The target was LptC from Sphingobacteriaceae, the periplasmic protein of the lipopolysaccharide export ABC transporter. The site lay toward its C-terminal end, across several β-strands and their adjoining loops.

Target sequence: MGLTIAVAACSFLSSCENDLKEVEKVAAKGQSAQVDKSIGVEVIYSDSAVVKAKVLTPVLNYYKTVTPYYEMPKGTTVIFFDQNQKESSRITSDYAIMHEKSRIVEMRKNVVGTSVKGDVFKSDELIWDPKRPYPIYSTKLVTVTQPNGNVIFGNGFSSDENFKHWELSDATGNFPSNSGLIE

Starting minibinder, 71 residues: MTAIEQLRRLIEDKRAGRIDFGIKIRRYDDGAIVEVKVIEDIDDDGDVEVRSVYNFFLDEEAFEEFFELLR

Here is the predicted structure of the unmutated complex.
Amino acid sequence: MGLTIAVAACSFLSSCENDLKEVEKVAAKGQSAQVDKSIGVEVIYSDSAVVKAKVLTPVLNYYKTVTPYYEMPKGTTVIFFDQNQKESSRITSDYAIMHEKSRIVEMRKNVVGTSVKGDVFKSDELIWDPKRPYPIYSTKLVTVTQPNGNVIFGNGFSSDENFKHWELSDATGNFPSNSGLIE
Amino acid sequence: MTAIEQLRRLIEDKRAGRIDFGIKIRRYDDGAIVEVKVIEDIDDDGDVEVRSVYNFFLDEEAFEEFFELLR
Repeated sequence: MGLTIAVAACSFLSSCENDLKEVEKVAAKGQSAQVDKSIGVEVIYSDSAVVKAKVLTPVLNYYKTVTPYYEMPKGTTVIFFDQNQKESSRITSDYAIMHEKSRIVEMRKNVVGTSVKGDVFKSDELIWDPKRPYPIYSTKLVTVTQPNGNVIFGNGFSSDENFKHWELSDATGNFPSNSGLIE
Repeated sequence: MTAIEQLRRLIEDKRAGRIDFGIKIRRYDDGAIVEVKVIEDIDDDGDVEVRSVYNFFLDEEAFEEFFELLR
């Protein structure tokens, strides 16, 4: 049933040869994967009819497993809005996973956060957990670049969604971090 | 001596190998708090003995200058 729907939807949603090949490939594999695939997805997060964030992704895969989750294998853009409905920050990545129950979004690969002040936060991973007081965090190295090009980096990053209040541990620049024992 | 002048001296001392320290930054709207923990020793178990902890309260201009010190 889902395989038939996926073939028909892809055939009608796409008029290019590449989309037909992808639909045919999935159909030829039959039931080897439990994946609900959606194309060109926008998820709007609202609170009391006020838009707080938008999650944009070209591909959204839903895996209905014991612990259901969404996969964004072609990356995502997450846009945060202030109380005046103006963009306050955004995060882009080449890959993401969103957990259905916890609503935690793990953004991975070429992760770039940008504040309205023009500060740029780069990492291999940023995690958005809306239940945390500082919802954006990483245990990976985070690089902070100011608009003038000055750069610092460190570990133990946490931030609000706007990248206005943040903390960075083990911060360093053009000198060795803690002790010269490990270069 | 200003916060930036003290930070500059600490960074110069680290670059010269005279001291070692870790930095933690807490960013706020109008500035930042820069914490510097100067390391006295690391024992055989890898535990860090801290000699001094400095907390520098930087306004926006000073925080921008701090980034330049780290270059």

All structures and binding outcomes here were computed, not measured.

In the starting model, the binder's first strand paired with the target backbone through I23, I25 and R27. Its first helix met target F175, while its second laid F63 against target W166, and F67 and L70 against target I152. Each round was compared with the baseline, meaning the best design so far.

In round 1, K14I, when placed in the baseline, shifted predicted binding unfavorably. This first-helix lysine had rested on target F175 and hydrogen-bonded to the backbone of P176. An isoleucine side chain cannot make that bond, but the variant could not be placed reliably, so the cause stayed uncertain.

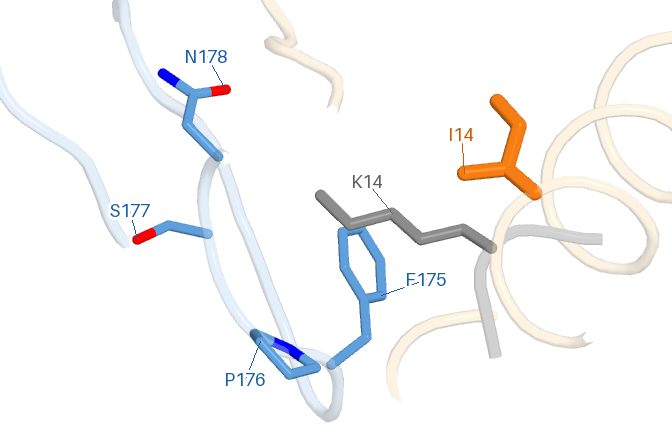
K14I overlaid on the earlier pose near target F175 and P176, with the old side chain gray, the new one orange and target residues blue. Here and below, any dashes link polar atoms that lie close in one sampled model; only those that persist from model to model count as bonds in the text.

The predicted effect of I25N in round 2 was weaker binding. On the pairing strand, I25 had nestled against target W166 and A171 while its backbone bonded to L168. No dependable complex emerged with asparagine, plausibly because a polar amide is costly to bury in a greasy spot.

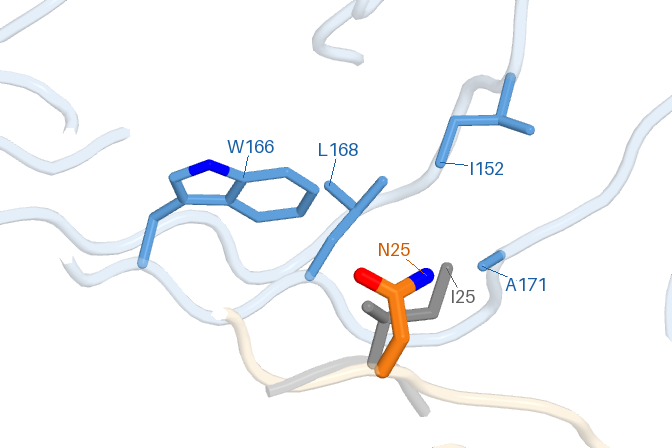
I25N overlaid on the earlier pose, among target I152, W166, L168 and A171.

Round 3 tried R27G/F67M, and the baseline remained the better predicted binder. Strand residue R27 had paired with and leaned on target W166, and helix residue F67 had covered target Q146, N150 and I152. The variant's docking was uncertain. Glycine may have loosened the strand, or methionine fitted less well, but the effects were not separated.

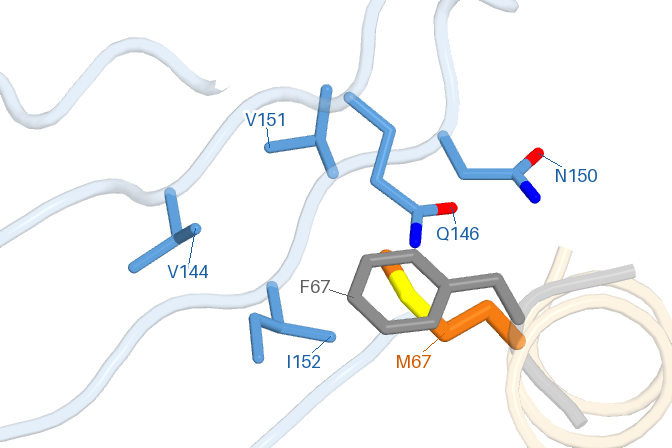
F67M beside target Q146, N150 and I152.

In round 4, F67K made the design bind worse in the prediction, with no trustworthy arrangement on the target. This time position 67 changed alone. The likely problem was putting a charge where the ring had covered target I152 and its neighbors.

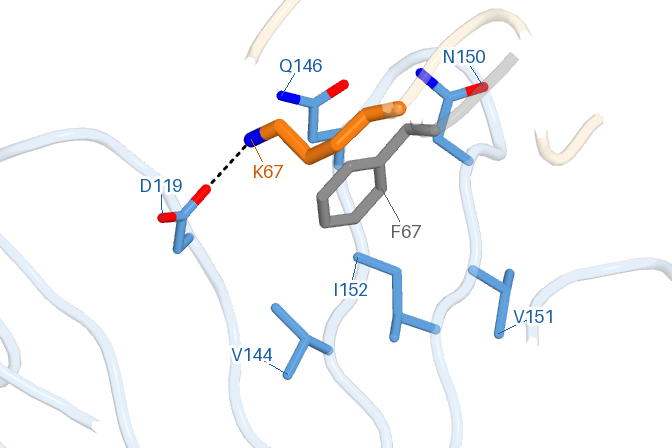
F67K with target D119, Q146, N150 and I152.

Round 5's G22S/I25L was expected to leave affinity intact. Leucine kept the backbone bond to target L168 and the contact with W166, trading A171 for I152, while serine only grazed target D170. Binder I23 also gained contact with target F175. Set beside I25N, this suggested that position 25 needed hydrophobicity more than one exact shape. Ties like this were not carried forward.

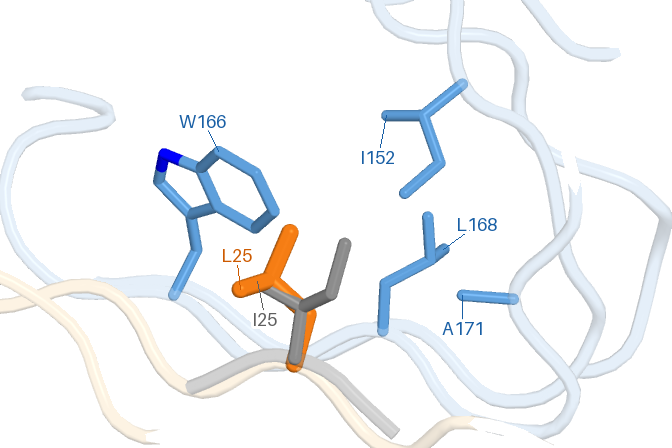
I25L among target I152, W166, L168 and A171.

E68S/R71K, introduced in round 6, left modelled binding where it was. Position 68 on the second helix only brushed target N150 either way. The terminal lysine preserved arginine's hydrogen bonds to target N150 and N174, as suits a conservative replacement. A new bond from binder E64 to target N148 brought no evident benefit.

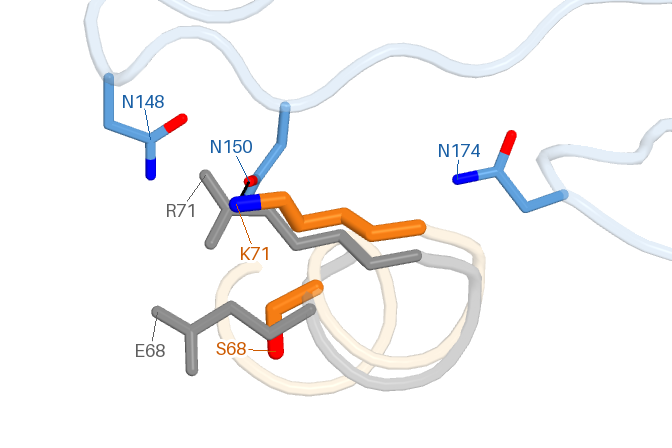
R71K and E68S near target N148, N150 and N174.

For Y28P in round 7, the computed effect was weaker binding. The tyrosine had made only glancing contact with target K164 and H165, yet the variant found no convincing placement. Proline lacks an amide hydrogen and restricts the backbone, so it probably distorted the strand next to the pairing residue R27.

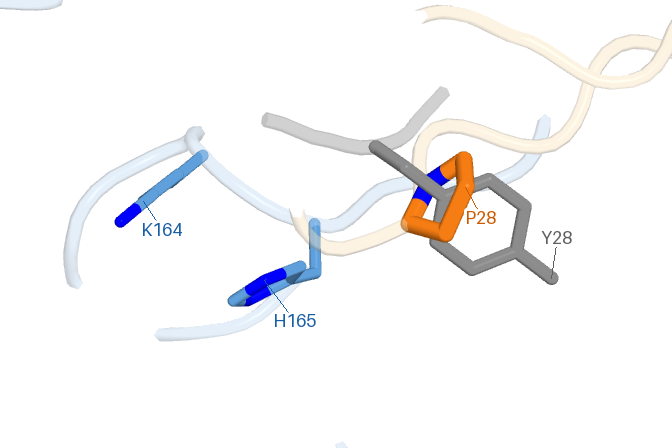
Y28P beside target K164 and H165.

With K14W in round 8, the baseline was predicted to be the better binder. Lysine's contacts with target F175 and P176 gave way to an unresolved interface. Both isoleucine and tryptophan had now fared worse, hinting that this position preferred a flexible, polar side chain despite the aromatic ring nearby.

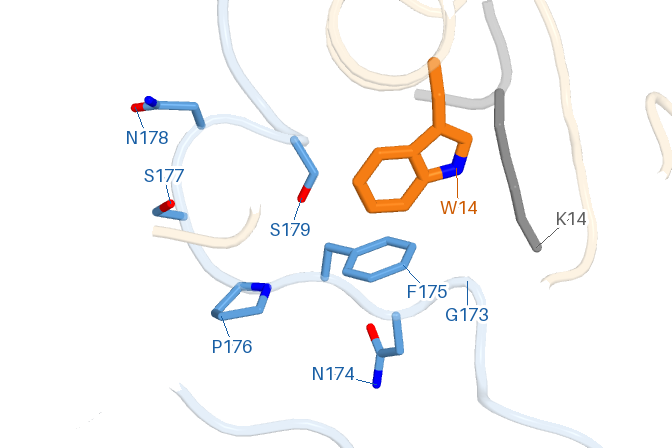
K14W along the target stretch from G173 to S179.

R15M in round 9 made the design bind no differently in the model. Methionine lay against target F175 just as the first-helix arginine had, suggesting that this contact did not need the charge.

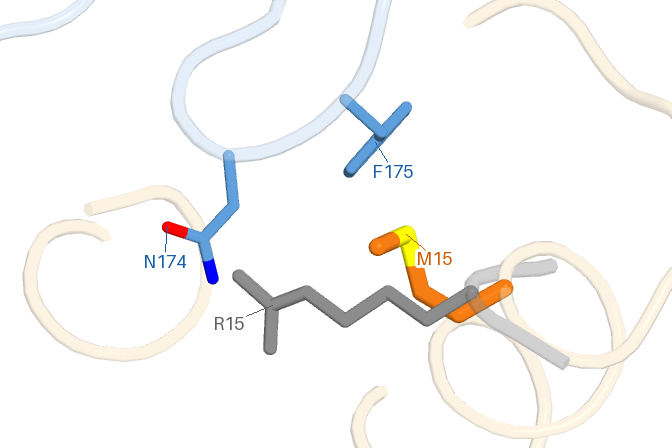
R15M next to target N174 and F175.

Round 10's R26W/E68Y was expected to preserve affinity. On the strand, tryptophan took over arginine's contact with target E167, while tyrosine settled against target N150. Binder R71 lost its hydrogen bonds to target N150 and N174, so either gains and losses cancelled or neither mattered much.

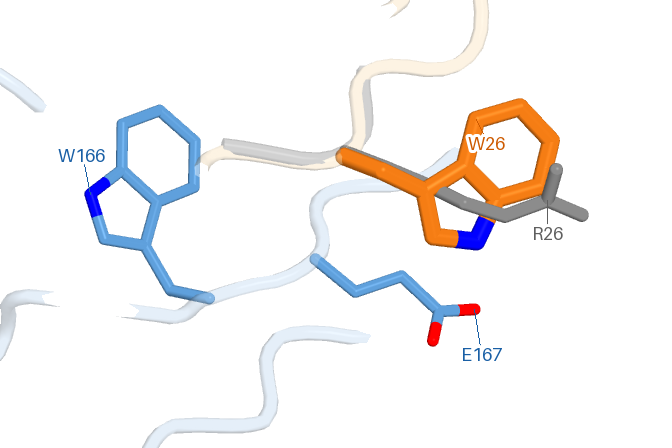
R26W beside target W166 and E167.

Placing Y28P/F67E in the baseline in round 11 moved predicted binding unfavorably, and no reliable complex resulted. Proline again entered the strand, and a carboxylate replaced the ring over target Q146, N150 and I152. Since Y28P had hurt alone, glutamate's share could not be judged.

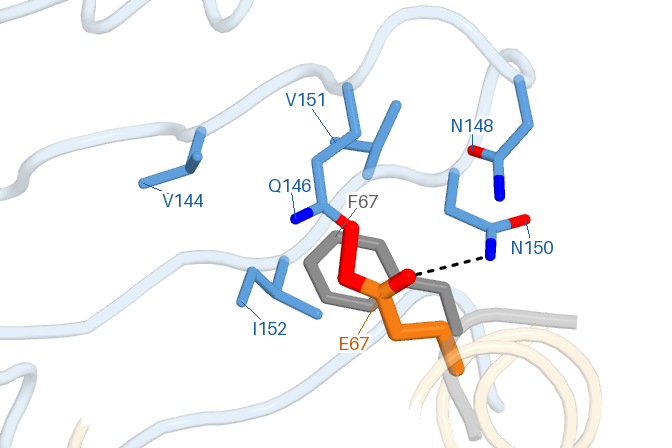
F67E near target Q146, N148, N150 and I152.

The likely effect of I23V in round 12 was neither stronger nor weaker predicted binding. Valine retained the backbone bonds to target D170 and A171 and still sat against A171. Both side chains are β-branched and suit strands, and the extra carbon appeared dispensable.

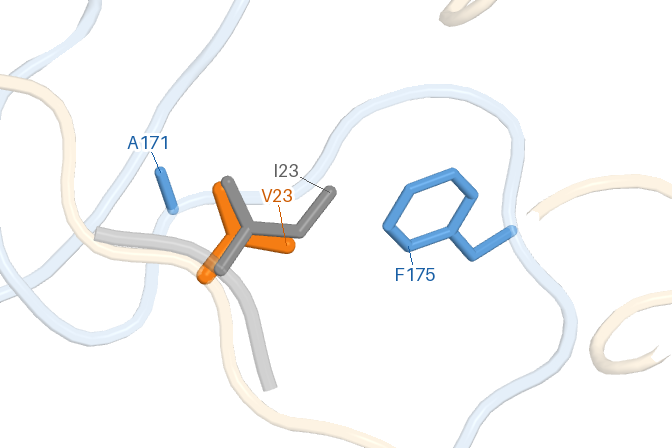
I23V with target A171 and F175.

With E68K in round 13, the baseline was matched as a predicted binder. Either side chain merely skimmed target N150, which probably explained the indifference to charge reversal. Binder R71 lost its backbone bond to target N174 at no apparent cost.

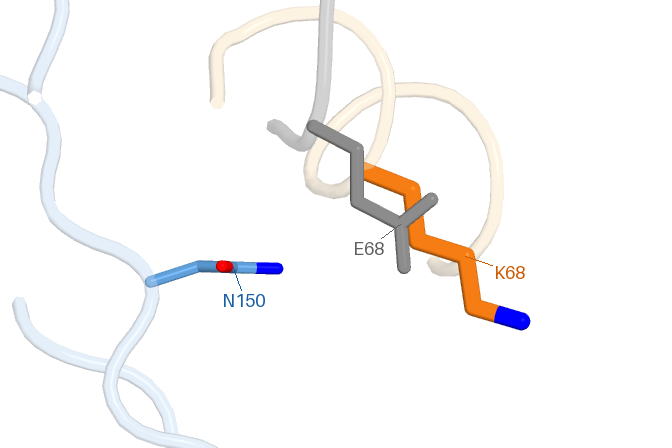
E68K beside target N150.

In round 14, I23R made the design bind far worse in the prediction. Isoleucine had fitted against target A171 amid the backbone pairing, whereas the variant had no credible docking. Given that valine was tolerated, arginine was probably too long, too charged or both.

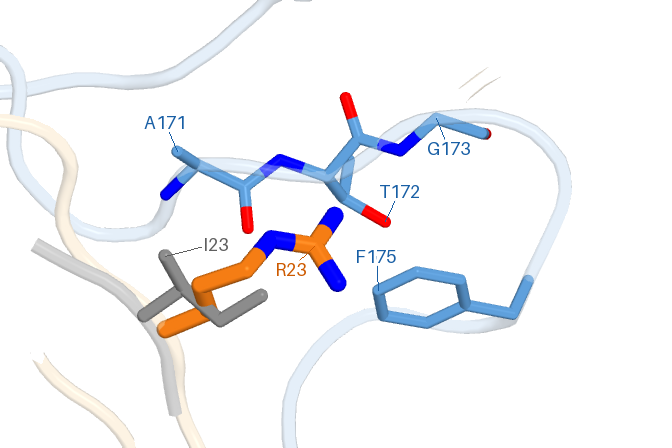
I23R overlaid on the earlier pose, near target A171, T172, G173 and F175.

Round 15's G22K/E64Q was expected to raise affinity, and it became the new baseline. On the second helix, E64 had scarcely reached target Q146 and N150, but glutamine hydrogen-bonded to Q146. On the strand, glycine had brushed target N178, and lysine instead brushed D170, while binder R26 lost contact with target E167. The new bond may have helped, as may a stiffer strand or a positive charge near D170. Neither replacement was tested alone.

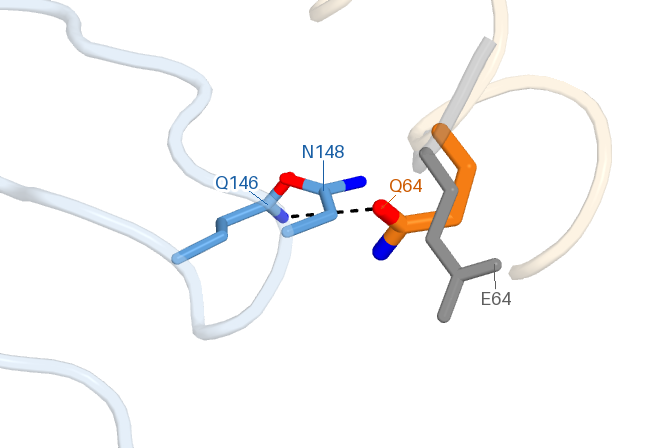
E64Q with target Q146 and N148.

A16Y, added to that baseline in round 16, left computed binding unchanged. This first-helix position went from a faint contact with target S179 to one with N178. Binder K14, R15 and F21 all came off target F175, while binder R26 and F67 gained contacts with target E167 and V144, respectively. The contacts did not clearly explain the tie.

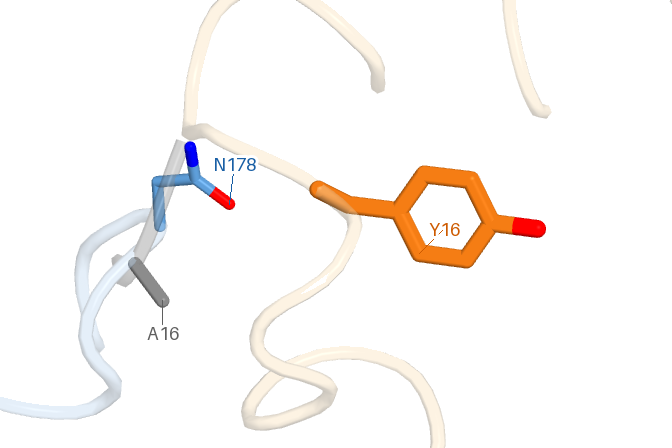
A16Y near target N178, with the old binder overlaid on the new pose.

The predicted effect of R71Q in round 17 was much stronger binding, and the replacement was kept. In the current baseline, the terminal arginine had simply rested on target N150. Glutamine held that contact, hydrogen-bonded to the backbone of target V151 and used its own backbone to bond to N174. Its shorter, neutral amide apparently suited the strand there. The V151 bond seemed the likelier contributor, since the N174 bond had earlier been lost without penalty.

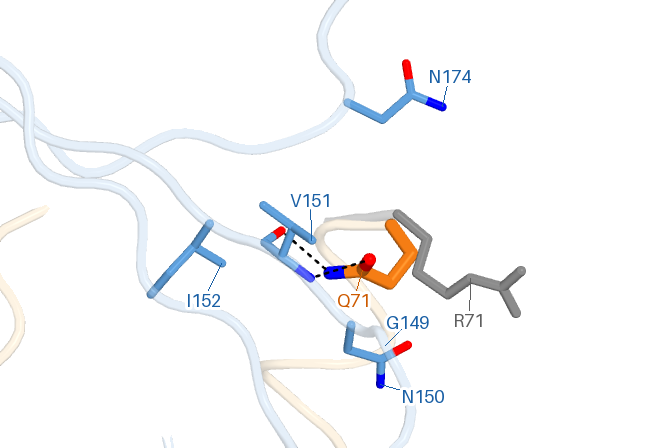
R71Q among target N150, V151, I152 and N174.

With R26T/F67V in round 18, the baseline was equalled in predicted binding and stayed in place. Threonine largely withdrew from target E167, and valine kept target N150 and I152 but gave up Q146 and V151. Binder I25 gained contact with target I152 as L70 lost it. An aromatic ring at 67 therefore seemed optional, at least in this background.

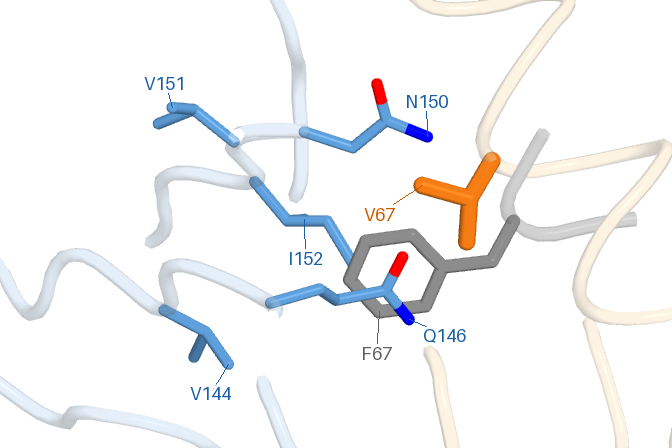
F67V with target Q146, N150, V151 and I152.

The best design overall was the one from round 17, carrying G22K/E64Q/R71Q. It had a confidently modelled interface and was predicted to bind far better than the start.

Final sequence: MTAIEQLRRLIEDKRAGRIDFKIKIRRYDDGAIVEVKVIEDIDDDGDVEVRSVYNFFLDEEAFQEFFELLQ

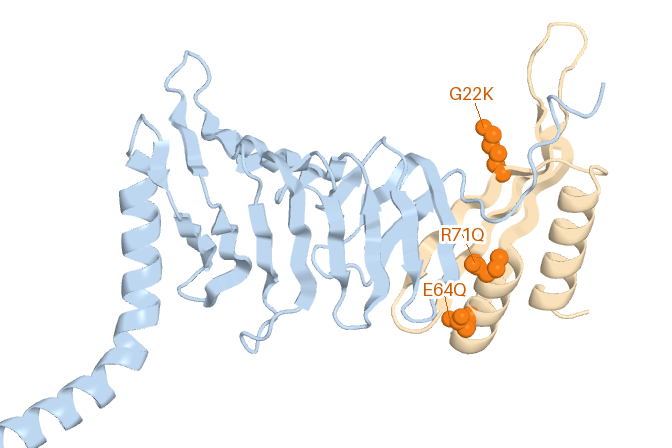
The final complex, with the target pale blue, the binder pale orange and the side chains of G22K/E64Q/R71Q as orange spheres.

For this target, the predictions favored an intact binder strand pairing through positions 23, 25 and 27 with target W166, L168, D170 and A171. They favored compact hydrophobic side chains on it, isoleucine or valine at 23 and isoleucine or leucine at 25, and phenylalanine or valine at 67 over target I152. Binder K14, R15, F21 and L70 surrounded target F175, with lysine preferred at 14 and methionine acceptable at 15.

Around that core, the predictions favored glutamine at 71, reaching the target V151 backbone, and glutamine at 64, facing target Q146, together with lysine at 22. Binder positions 16, 26 and 68 tolerated what was tried. The choices to avoid were arginine at 23, asparagine at 25, proline at 28, bulky hydrophobics at 14, and lysine, or probably any charge, at 67.